Q: The target is the competence protein ComGF from Facklamia, possibly one domain of it, and the binder is a nanobody.
Target sequence: MNKNRLENHKWQTKLNEALIYQVVFEDEVAFFQLNEENFLEKAQQNLKPTSLEVSDLLTEHKEQLNFTARYHIEGNHINLIQSIHTAKQYEISFEGPKVTLISADGSEIVLERVKR
Starting nanobody: QVQLVESGGGLVQPGGSLRLSCVDSRSISDNSIINWYRQAPGKERELVAALFIFGFEFYADSVKGRFTISRDNAKNTVYLQMRDLKPEDTAVYYCNLVDYDTLTRSPWGQGTQVTVSS

Predicted starting complex, target first:
Amino acid sequence: MNKNRLENHKWQTKLNEALIYQVVFEDEVAFFQLNEENFLEKAQQNLKPTSLEVSDLLTEHKEQLNFTARYHIEGNHINLIQSIHTAKQYEISFEGPKVTLISADGSEIVLERVKR
Amino acid sequence: QVQLVESGGGLVQPGGSLRLSCVDSRSISDNSIINWYRQAPGKERELVAALFIFGFEFYADSVKGRFTISRDNAKNTVYLQMRDLKPEDTAVYYCNLVDYDTLTRSPWGQGTQVTVSS
């Protein structure tokens, strides 16, 4: 049940208004992809670092801005594993189009379902 | 348990200055995304400043040139320096930290009240 609900939808998570990630769960790999169009739009409204344009930042750091994690779902829990030394377990809580992944220390990943 | 504690608010006159602080029980690093939000009575919580990875800074139009976000990783502390304060800056201010390595958001703290009144 929880596995199908996560895997059958496309999600987004907002770190703030400029950093919005699309998230897909497929074949035990979660893919996190930055919404580059939104990032460029929001960043153009800000003071820039003196040495970098926003588009150069995206190009220079593209590989660090998108990432993957393996996942394993057991009942009401999901384990996210980014490396042999980086693994964390979350309790899964669904509320309509929203799912919250809650770790034991109280930190959260909030996923909103994306249409289509 | 992760806990954020905001401080530094108070009552100031228009044109005055305040520096808000936020202390996190976890370590703050260059991979921490720092967000400062505010919420006035009857309004939605709004982002006023953010410090991203790679040192990129984001400010709401209403605070550009008046507010400065910063961090001191050695002290596990983030700051919002507010200058030329206006009555419309009156709100409860919240910090929020996101760990970029895990994309996890800290729980919301209690916030700190800023009141700008003559």
Everything said here about structure or binding is computed from a model's interface score, not measured. The starting design is the first parent. What does F54H, in CDR2, do to it?

A: F54H is expected to hurt, so the parent stays. In the parent, F54 packs against the target's H61 and L65. The model can't place H54 reliably, so its new contacts are unknown. Histidine is more polar than phenylalanine, which may suit L65 less well.

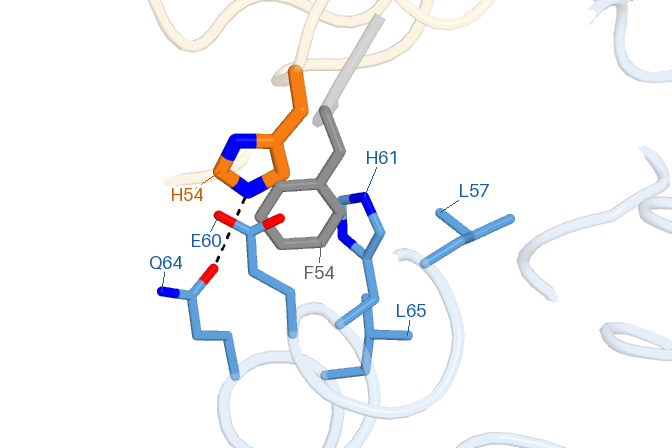
F54H, with the old side chain gray, the new one orange and the target's L57, E60, H61, Q64 and L65 blue. Here and below, any dashes link polar atoms that lie close in one sampled model; the text follows the consensus of the predictions, so the two can differ.

Q: Take F58V/T104E next, one edit in CDR2 and one in CDR3.

A: The pair is less likely to bind, by the model, and the parent is kept. F58 packs on the target's N46, while T104 sits against Y90, S107, E108 and I109. Neither replacement is placed with any certainty. E104 would bring a negative charge close to the target's E108, a plausible source of repulsion, but the two edits aren't separated here.

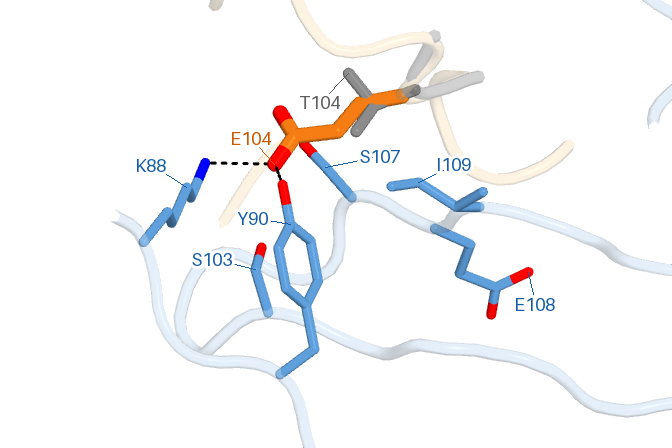
T104E beside the target's K88, Y90, S103, S107, E108 and I109.

Q: Back at position 54, what about F54Q?

A: It is expected to hurt badly, and the parent doesn't change. The aromatic contact with the target's H61 and L65 is replaced by an uncharged polar chain whose position the model leaves unsettled. Losing the nonpolar ring probably costs more than glutamine's hydrogen-bonding ability returns.

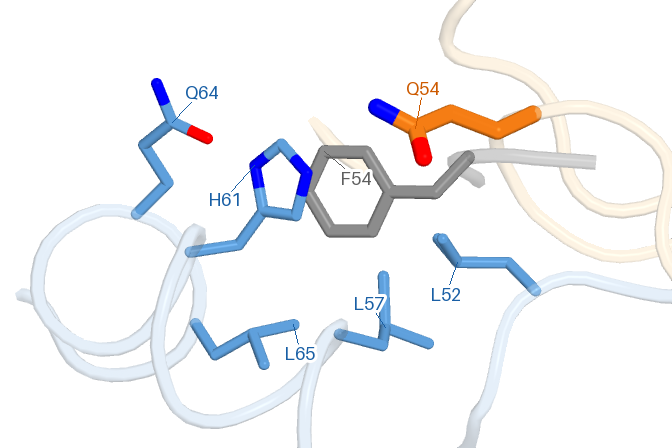
F54Q near the target's L52, L57, H61, Q64 and L65.

Q: And V98T, in CDR3?

A: This variant is much less likely to bind, by the model; the parent stands. V98 packs on the target's L15, and no dependable placement emerges for T98. The two side chains are similar in size, so the likely problem is threonine's hydroxyl facing a nonpolar leucine.

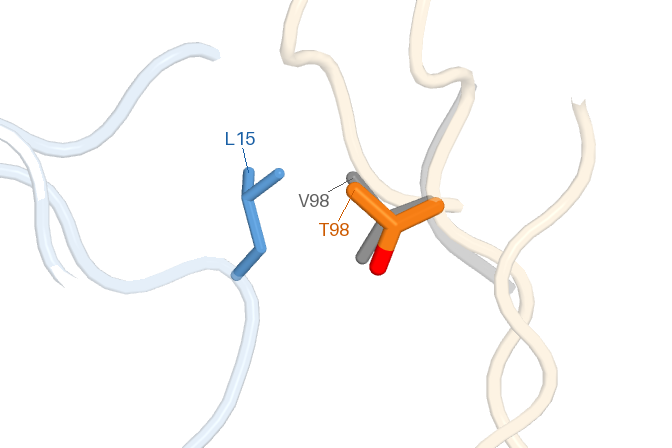
V98T at the target's L15.

Q: Y100K is also in CDR3. How does it fare?

A: Lysine here is expected to hurt severely, leaving the parent in place. Y100 does several jobs: it packs on the target's L15 and Y21, hydrogen-bonds to Y21, and hydrogen-bonds to the backbone of Q64 and L65. With K100 the predicted arrangement is too uncertain to read. A flexible, charged chain is probably a poor substitute for an aromatic ring against L15.

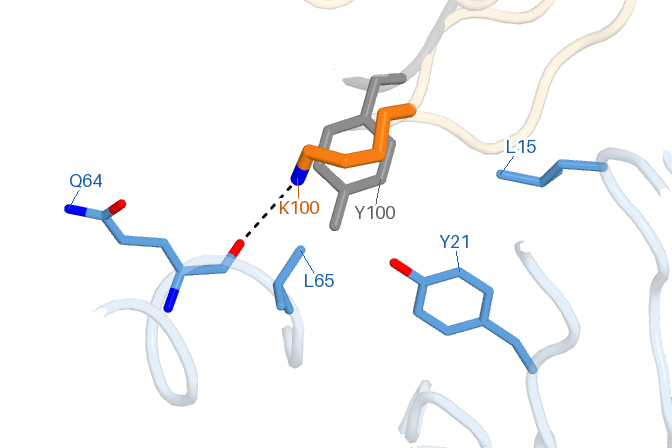
Y100K among the target's L15, Y21, Q64 and L65.

Q: What does N35D do, in CDR1?

A: By the model, it makes binding far less likely, and the parent remains. N35 hydrogen-bonds to the backbone of the target's L15 and to N16. Where D35 would sit is unclear. Asparagine can both give and accept hydrogen bonds, whereas charged aspartate only accepts them, so the old pairing may not survive.

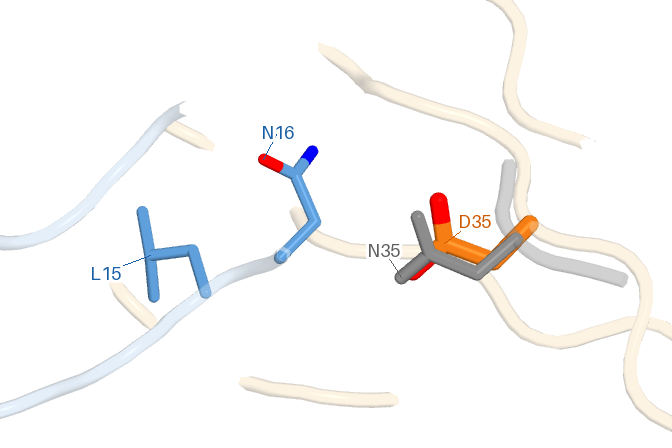
N35D at the target's L15 and N16.

Q: R26S is another CDR1 edit. What happens?

A: A large loss is expected, so this edit isn't carried forward either. Yet R26 makes only marginal contact with the target's S107, and the variant has no reliable pose to compare. The contacts don't explain the size of the drop.

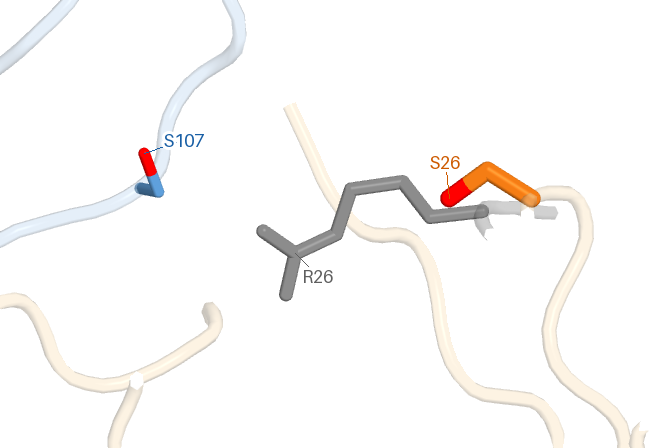
R26S near the target's S107, with the variant laid onto the earlier design's pose.

Q: Position 100 again: Y100T?

A: Threonine is expected to hurt badly, and the parent is unchanged. It keeps a hydroxyl but loses the ring that packs on the target's L15 and Y21. The model finds no trustworthy position for T100. Since lysine also fares badly here, the nonpolar bulk of the side chain may matter more than its polar end.

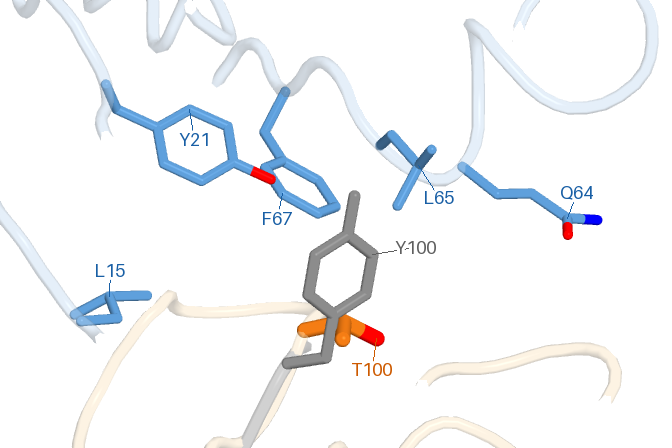
Y100T near the target's L15, Y21, Q64, L65 and F67.

Q: What about F58I, on its own?

A: It is much less likely to bind, by the model, and the parent holds. F58 packs on the target's N46; I58 can't be located with assurance. Isoleucine is nonpolar too, so greasiness alone doesn't seem to be enough, and the flat aromatic ring may be what suits N46.

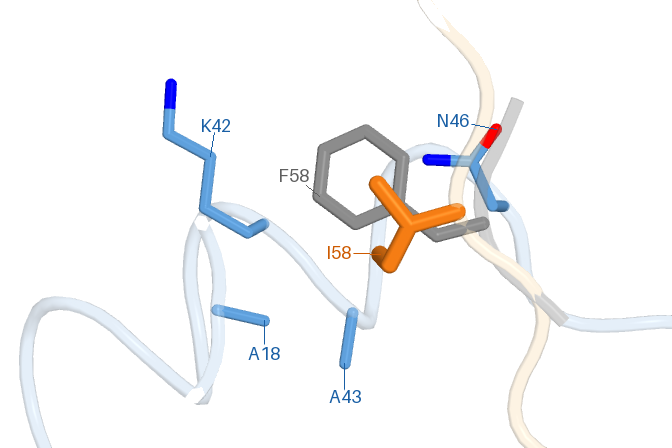
F58I beside the target's A18, K42, A43 and N46.

Q: L103M, in CDR3?

A: This edit is expected to help greatly, and the variant becomes the new parent. L103 packs on the target's L15, F32 and F67. M103 keeps all three and adds Y21. Methionine is longer and more flexible than leucine while still nonpolar, which probably helps it reach across this greasy patch.

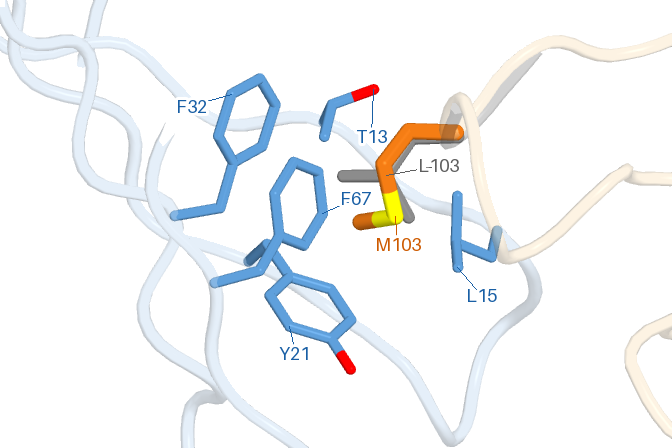
L103M among the target's T13, L15, Y21, F32 and F67.

Q: With M103 in the parent, what does T102H do next door?

A: It is expected to hurt, so T102 stays. That threonine only grazes the target's Q82, T86, Y90 and I109, whereas H102 packs on K88. A new contact is thus no guarantee of a better prediction; a histidine that may carry some positive charge is perhaps a poor neighbor for a lysine.

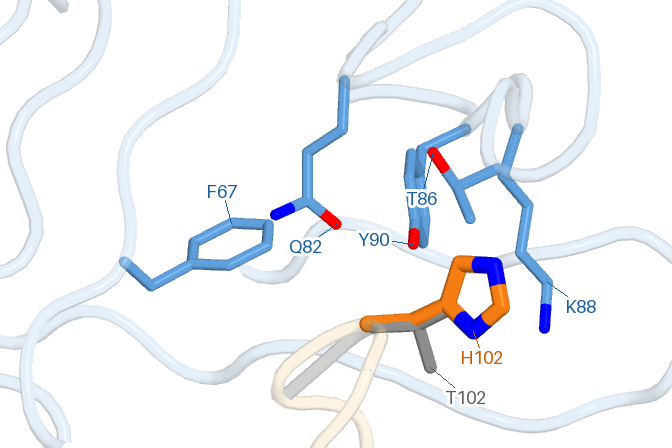
T102H near the target's F67, Q82, T86, K88 and Y90.

Q: Position 98 once more, now V98A?

A: The variant is more likely to bind, by the model, and becomes the parent. A98 still packs on the target's L15. Elsewhere, the binder's Y37 now packs on E17 and R105 on L15, while Y100 gives up its packing on L15 and its hydrogen bond to Y21. The smaller side chain may let its neighbors settle differently.

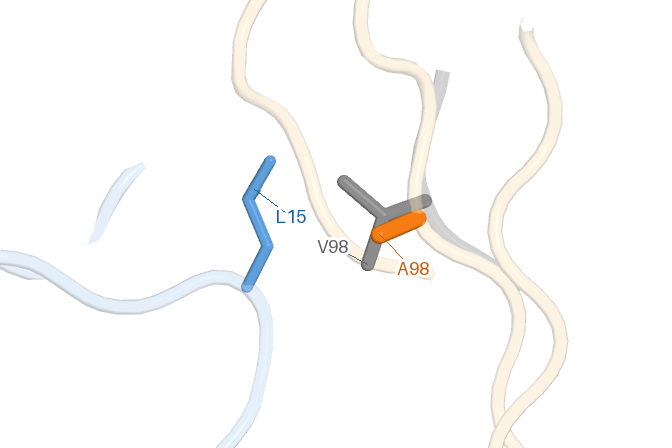
V98A at the target's L15.

Q: In this new parent, what does Y100F do?

A: Almost nothing: the prediction is about level, and the parent keeps Y100. The tyrosine hydrogen-bonds to the backbone of the target's Q64 and L65 and packs on both residues. F100 loses the hydrogen bonds, keeps the packing and adds L15. The extra nonpolar contact may roughly offset the lost polar ones.

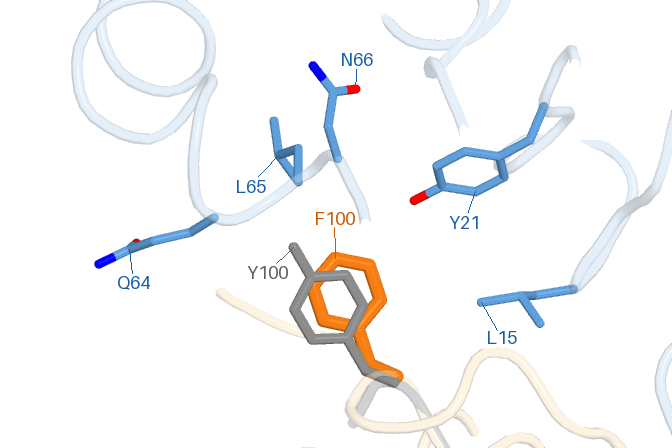
Y100F near the target's L15, Y21, Q64, L65 and N66.

Q: T104S/R105G changes two neighbors in CDR3. The result?

A: The double variant is expected to be far worse, and the parent stays. T104 packs on the target's Y90, S107, E108 and I109; R105 packs on L15 and shares a backbone-to-backbone hydrogen bond with E108. In the variant the nanobody sits differently, and both new residues merely skim the target around V54. Glycine's lack of a side chain may contribute, but the pair can't be untangled.

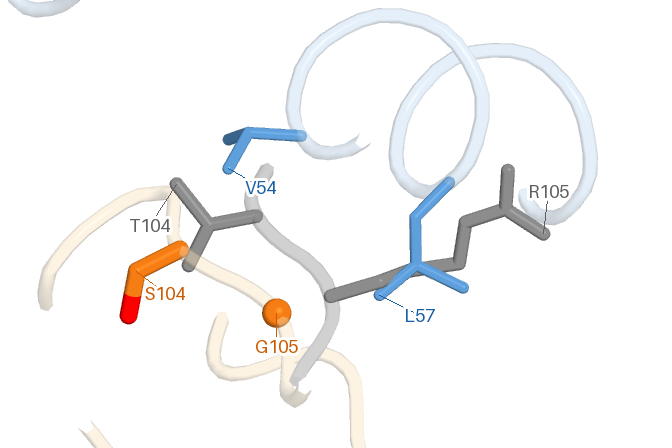
T104S/R105G near the target's V54 and L57, with the old binder laid onto the new pose.

Q: Then F54V/A98F, in CDR2 and CDR3?

A: Much less likely to bind, by the model; neither edit is kept. In this parent F54 packs on the target's H61 and A98 on L15. The prediction settles on no clear position for V54 or F98. Phenylalanine is far bulkier than alanine and may crowd the spot by L15, though the blame could lie with either edit.

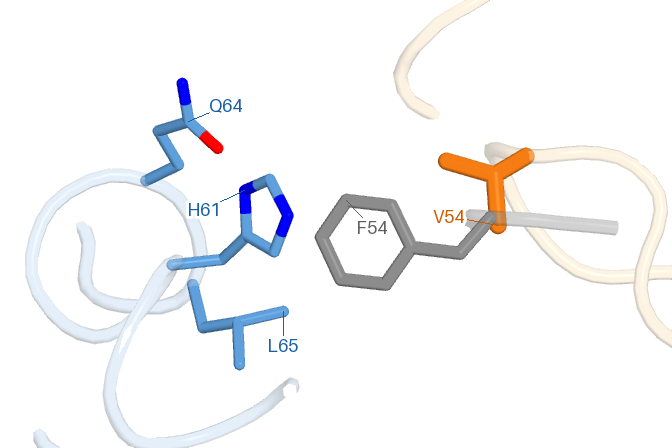
F54V near the target's H61, Q64 and L65, with the variant laid onto the earlier design's pose.

Q: What if position 103 goes back, with M103L?

A: It is expected to hurt severely, so M103 stays. L103 still packs on the target's L15, F32 and F67 but loses Y21. This mirrors the gain from L103M, now with A98 in place, and again fits the idea that methionine's reach is useful.

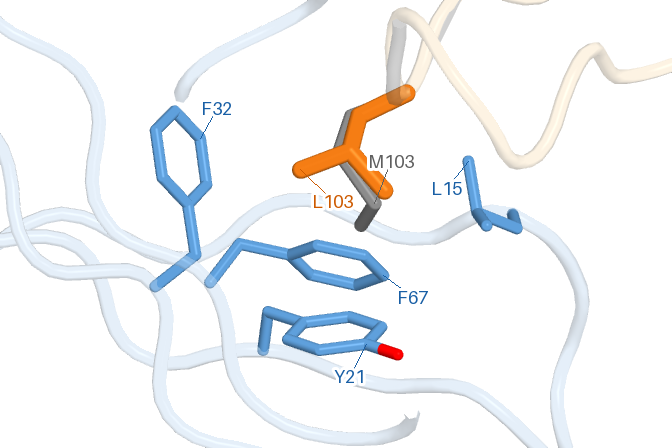
M103L among the target's L15, Y21, F32 and F67.

Q: F54H/Y100L pairs an edit in CDR2 with one in CDR3. How does it do?

A: The pair is expected to help, and becomes the parent. F54 packs on the target's H61; H54 instead packs on L57 and hydrogen-bonds to Q64. Y100's contacts with Q64 and L65 give way to L100 packing on L15. The binder's F56 also gains E53, while I33 loses L15 and D101 loses its backbone hydrogen bond to Q82. F54H alone looked worse in the starting design, and Y100L has no solo test, so the credit can't be divided.

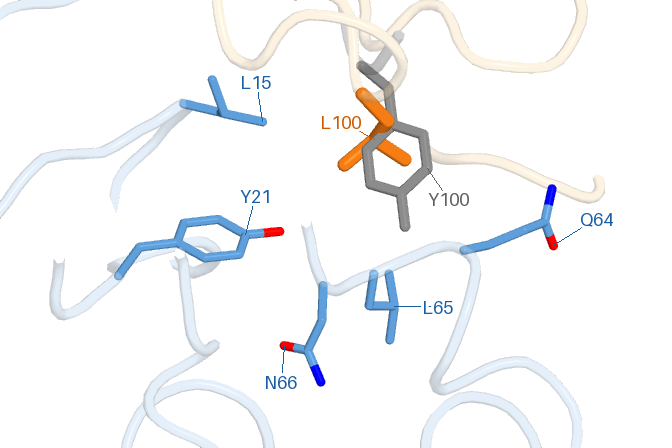
Y100L near the target's L15, Y21, Q64, L65 and N66.

Q: Position 103 with an aromatic: M103F?

A: Phenylalanine is expected to hurt badly, and the parent keeps M103. F103 holds on to the target's L15, Y21, F32 and F67 and even adds T13, so the contacts don't account for the loss. The ring's rigidity, compared with methionine's flexible chain, is one possible reason.

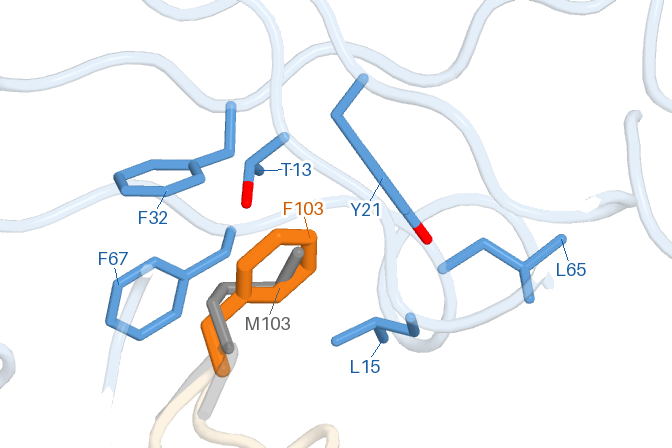
M103F among the target's T13, L15, Y21, F32, L65 and F67.

Q: And R105P, in CDR3?

A: It is far less likely to bind, by the model, and isn't adopted. R105 packs on the target's L15 and shares a backbone-to-backbone hydrogen bond with E108. P105 has no dependable placement. Proline stiffens the backbone and lacks arginine's long side chain, so either contact could suffer.

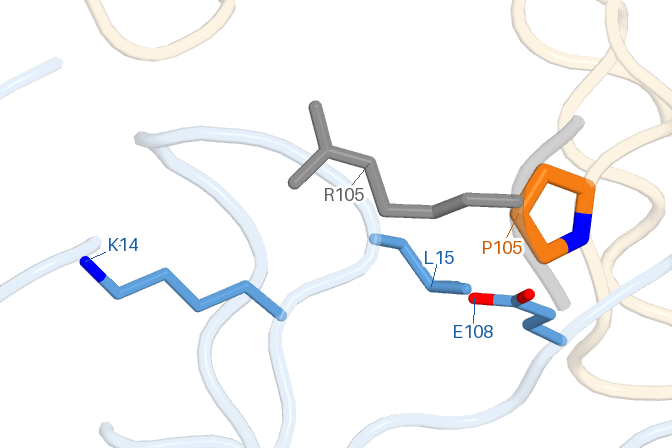
R105P near the target's K14, L15 and E108.

Q: Which design is best overall?

A: The parent from F54H/Y100L, which also carries L103M and V98A. It is predicted to bind far better than the starting design.
Best design: QVQLVESGGGLVQPGGSLRLSCVDSRSISDNSIINWYRQAPGKERELVAALFIHGFEFYADSVKGRFTISRDNAKNTVYLQMRDLKPEDTAVYYCNLADLDTMTRSPWGQGTQVTVSS

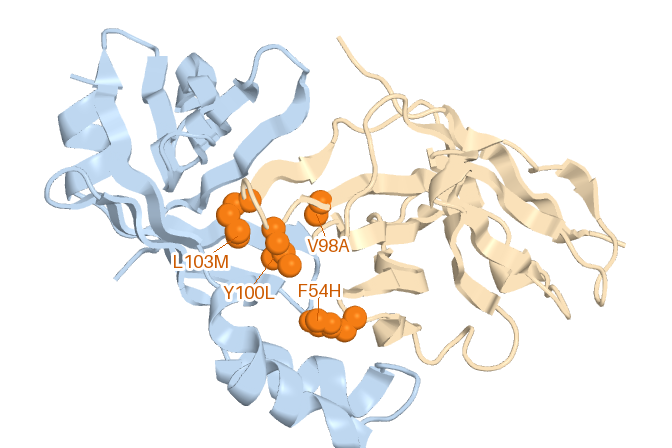
The whole final complex, target pale blue and binder pale orange, with the side chains that differ from the start as orange spheres.

Q: So what does this target want from a binder?

A: The predictions favor a CDR3 that covers the nonpolar patch of L15, Y21, F32 and F67. Position 103 is the clearest case: methionine beats both leucine and phenylalanine. Position 98, against L15, favors a small nonpolar side chain; alanine beats valine, threonine does badly, and phenylalanine fails in a pair. At position 100, avoid lysine and threonine. Phenylalanine matches tyrosine there, and leucine is favored only alongside H54.

Around that core, the predictions favor keeping N35 for its hydrogen bonds to L15 and N16, F58 against N46, and R105 beside L15 and E108. T104 is best left alone too, though its edits were only tried in pairs. R26 also seems worth keeping, for reasons the contacts don't show, and histidine at 102 is disfavored.

Position 54 depends on its surroundings: histidine looks worse in the starting design but is part of a favored pair with L100. Glutamine is strongly disfavored there, and valine appears only in a pair that does badly.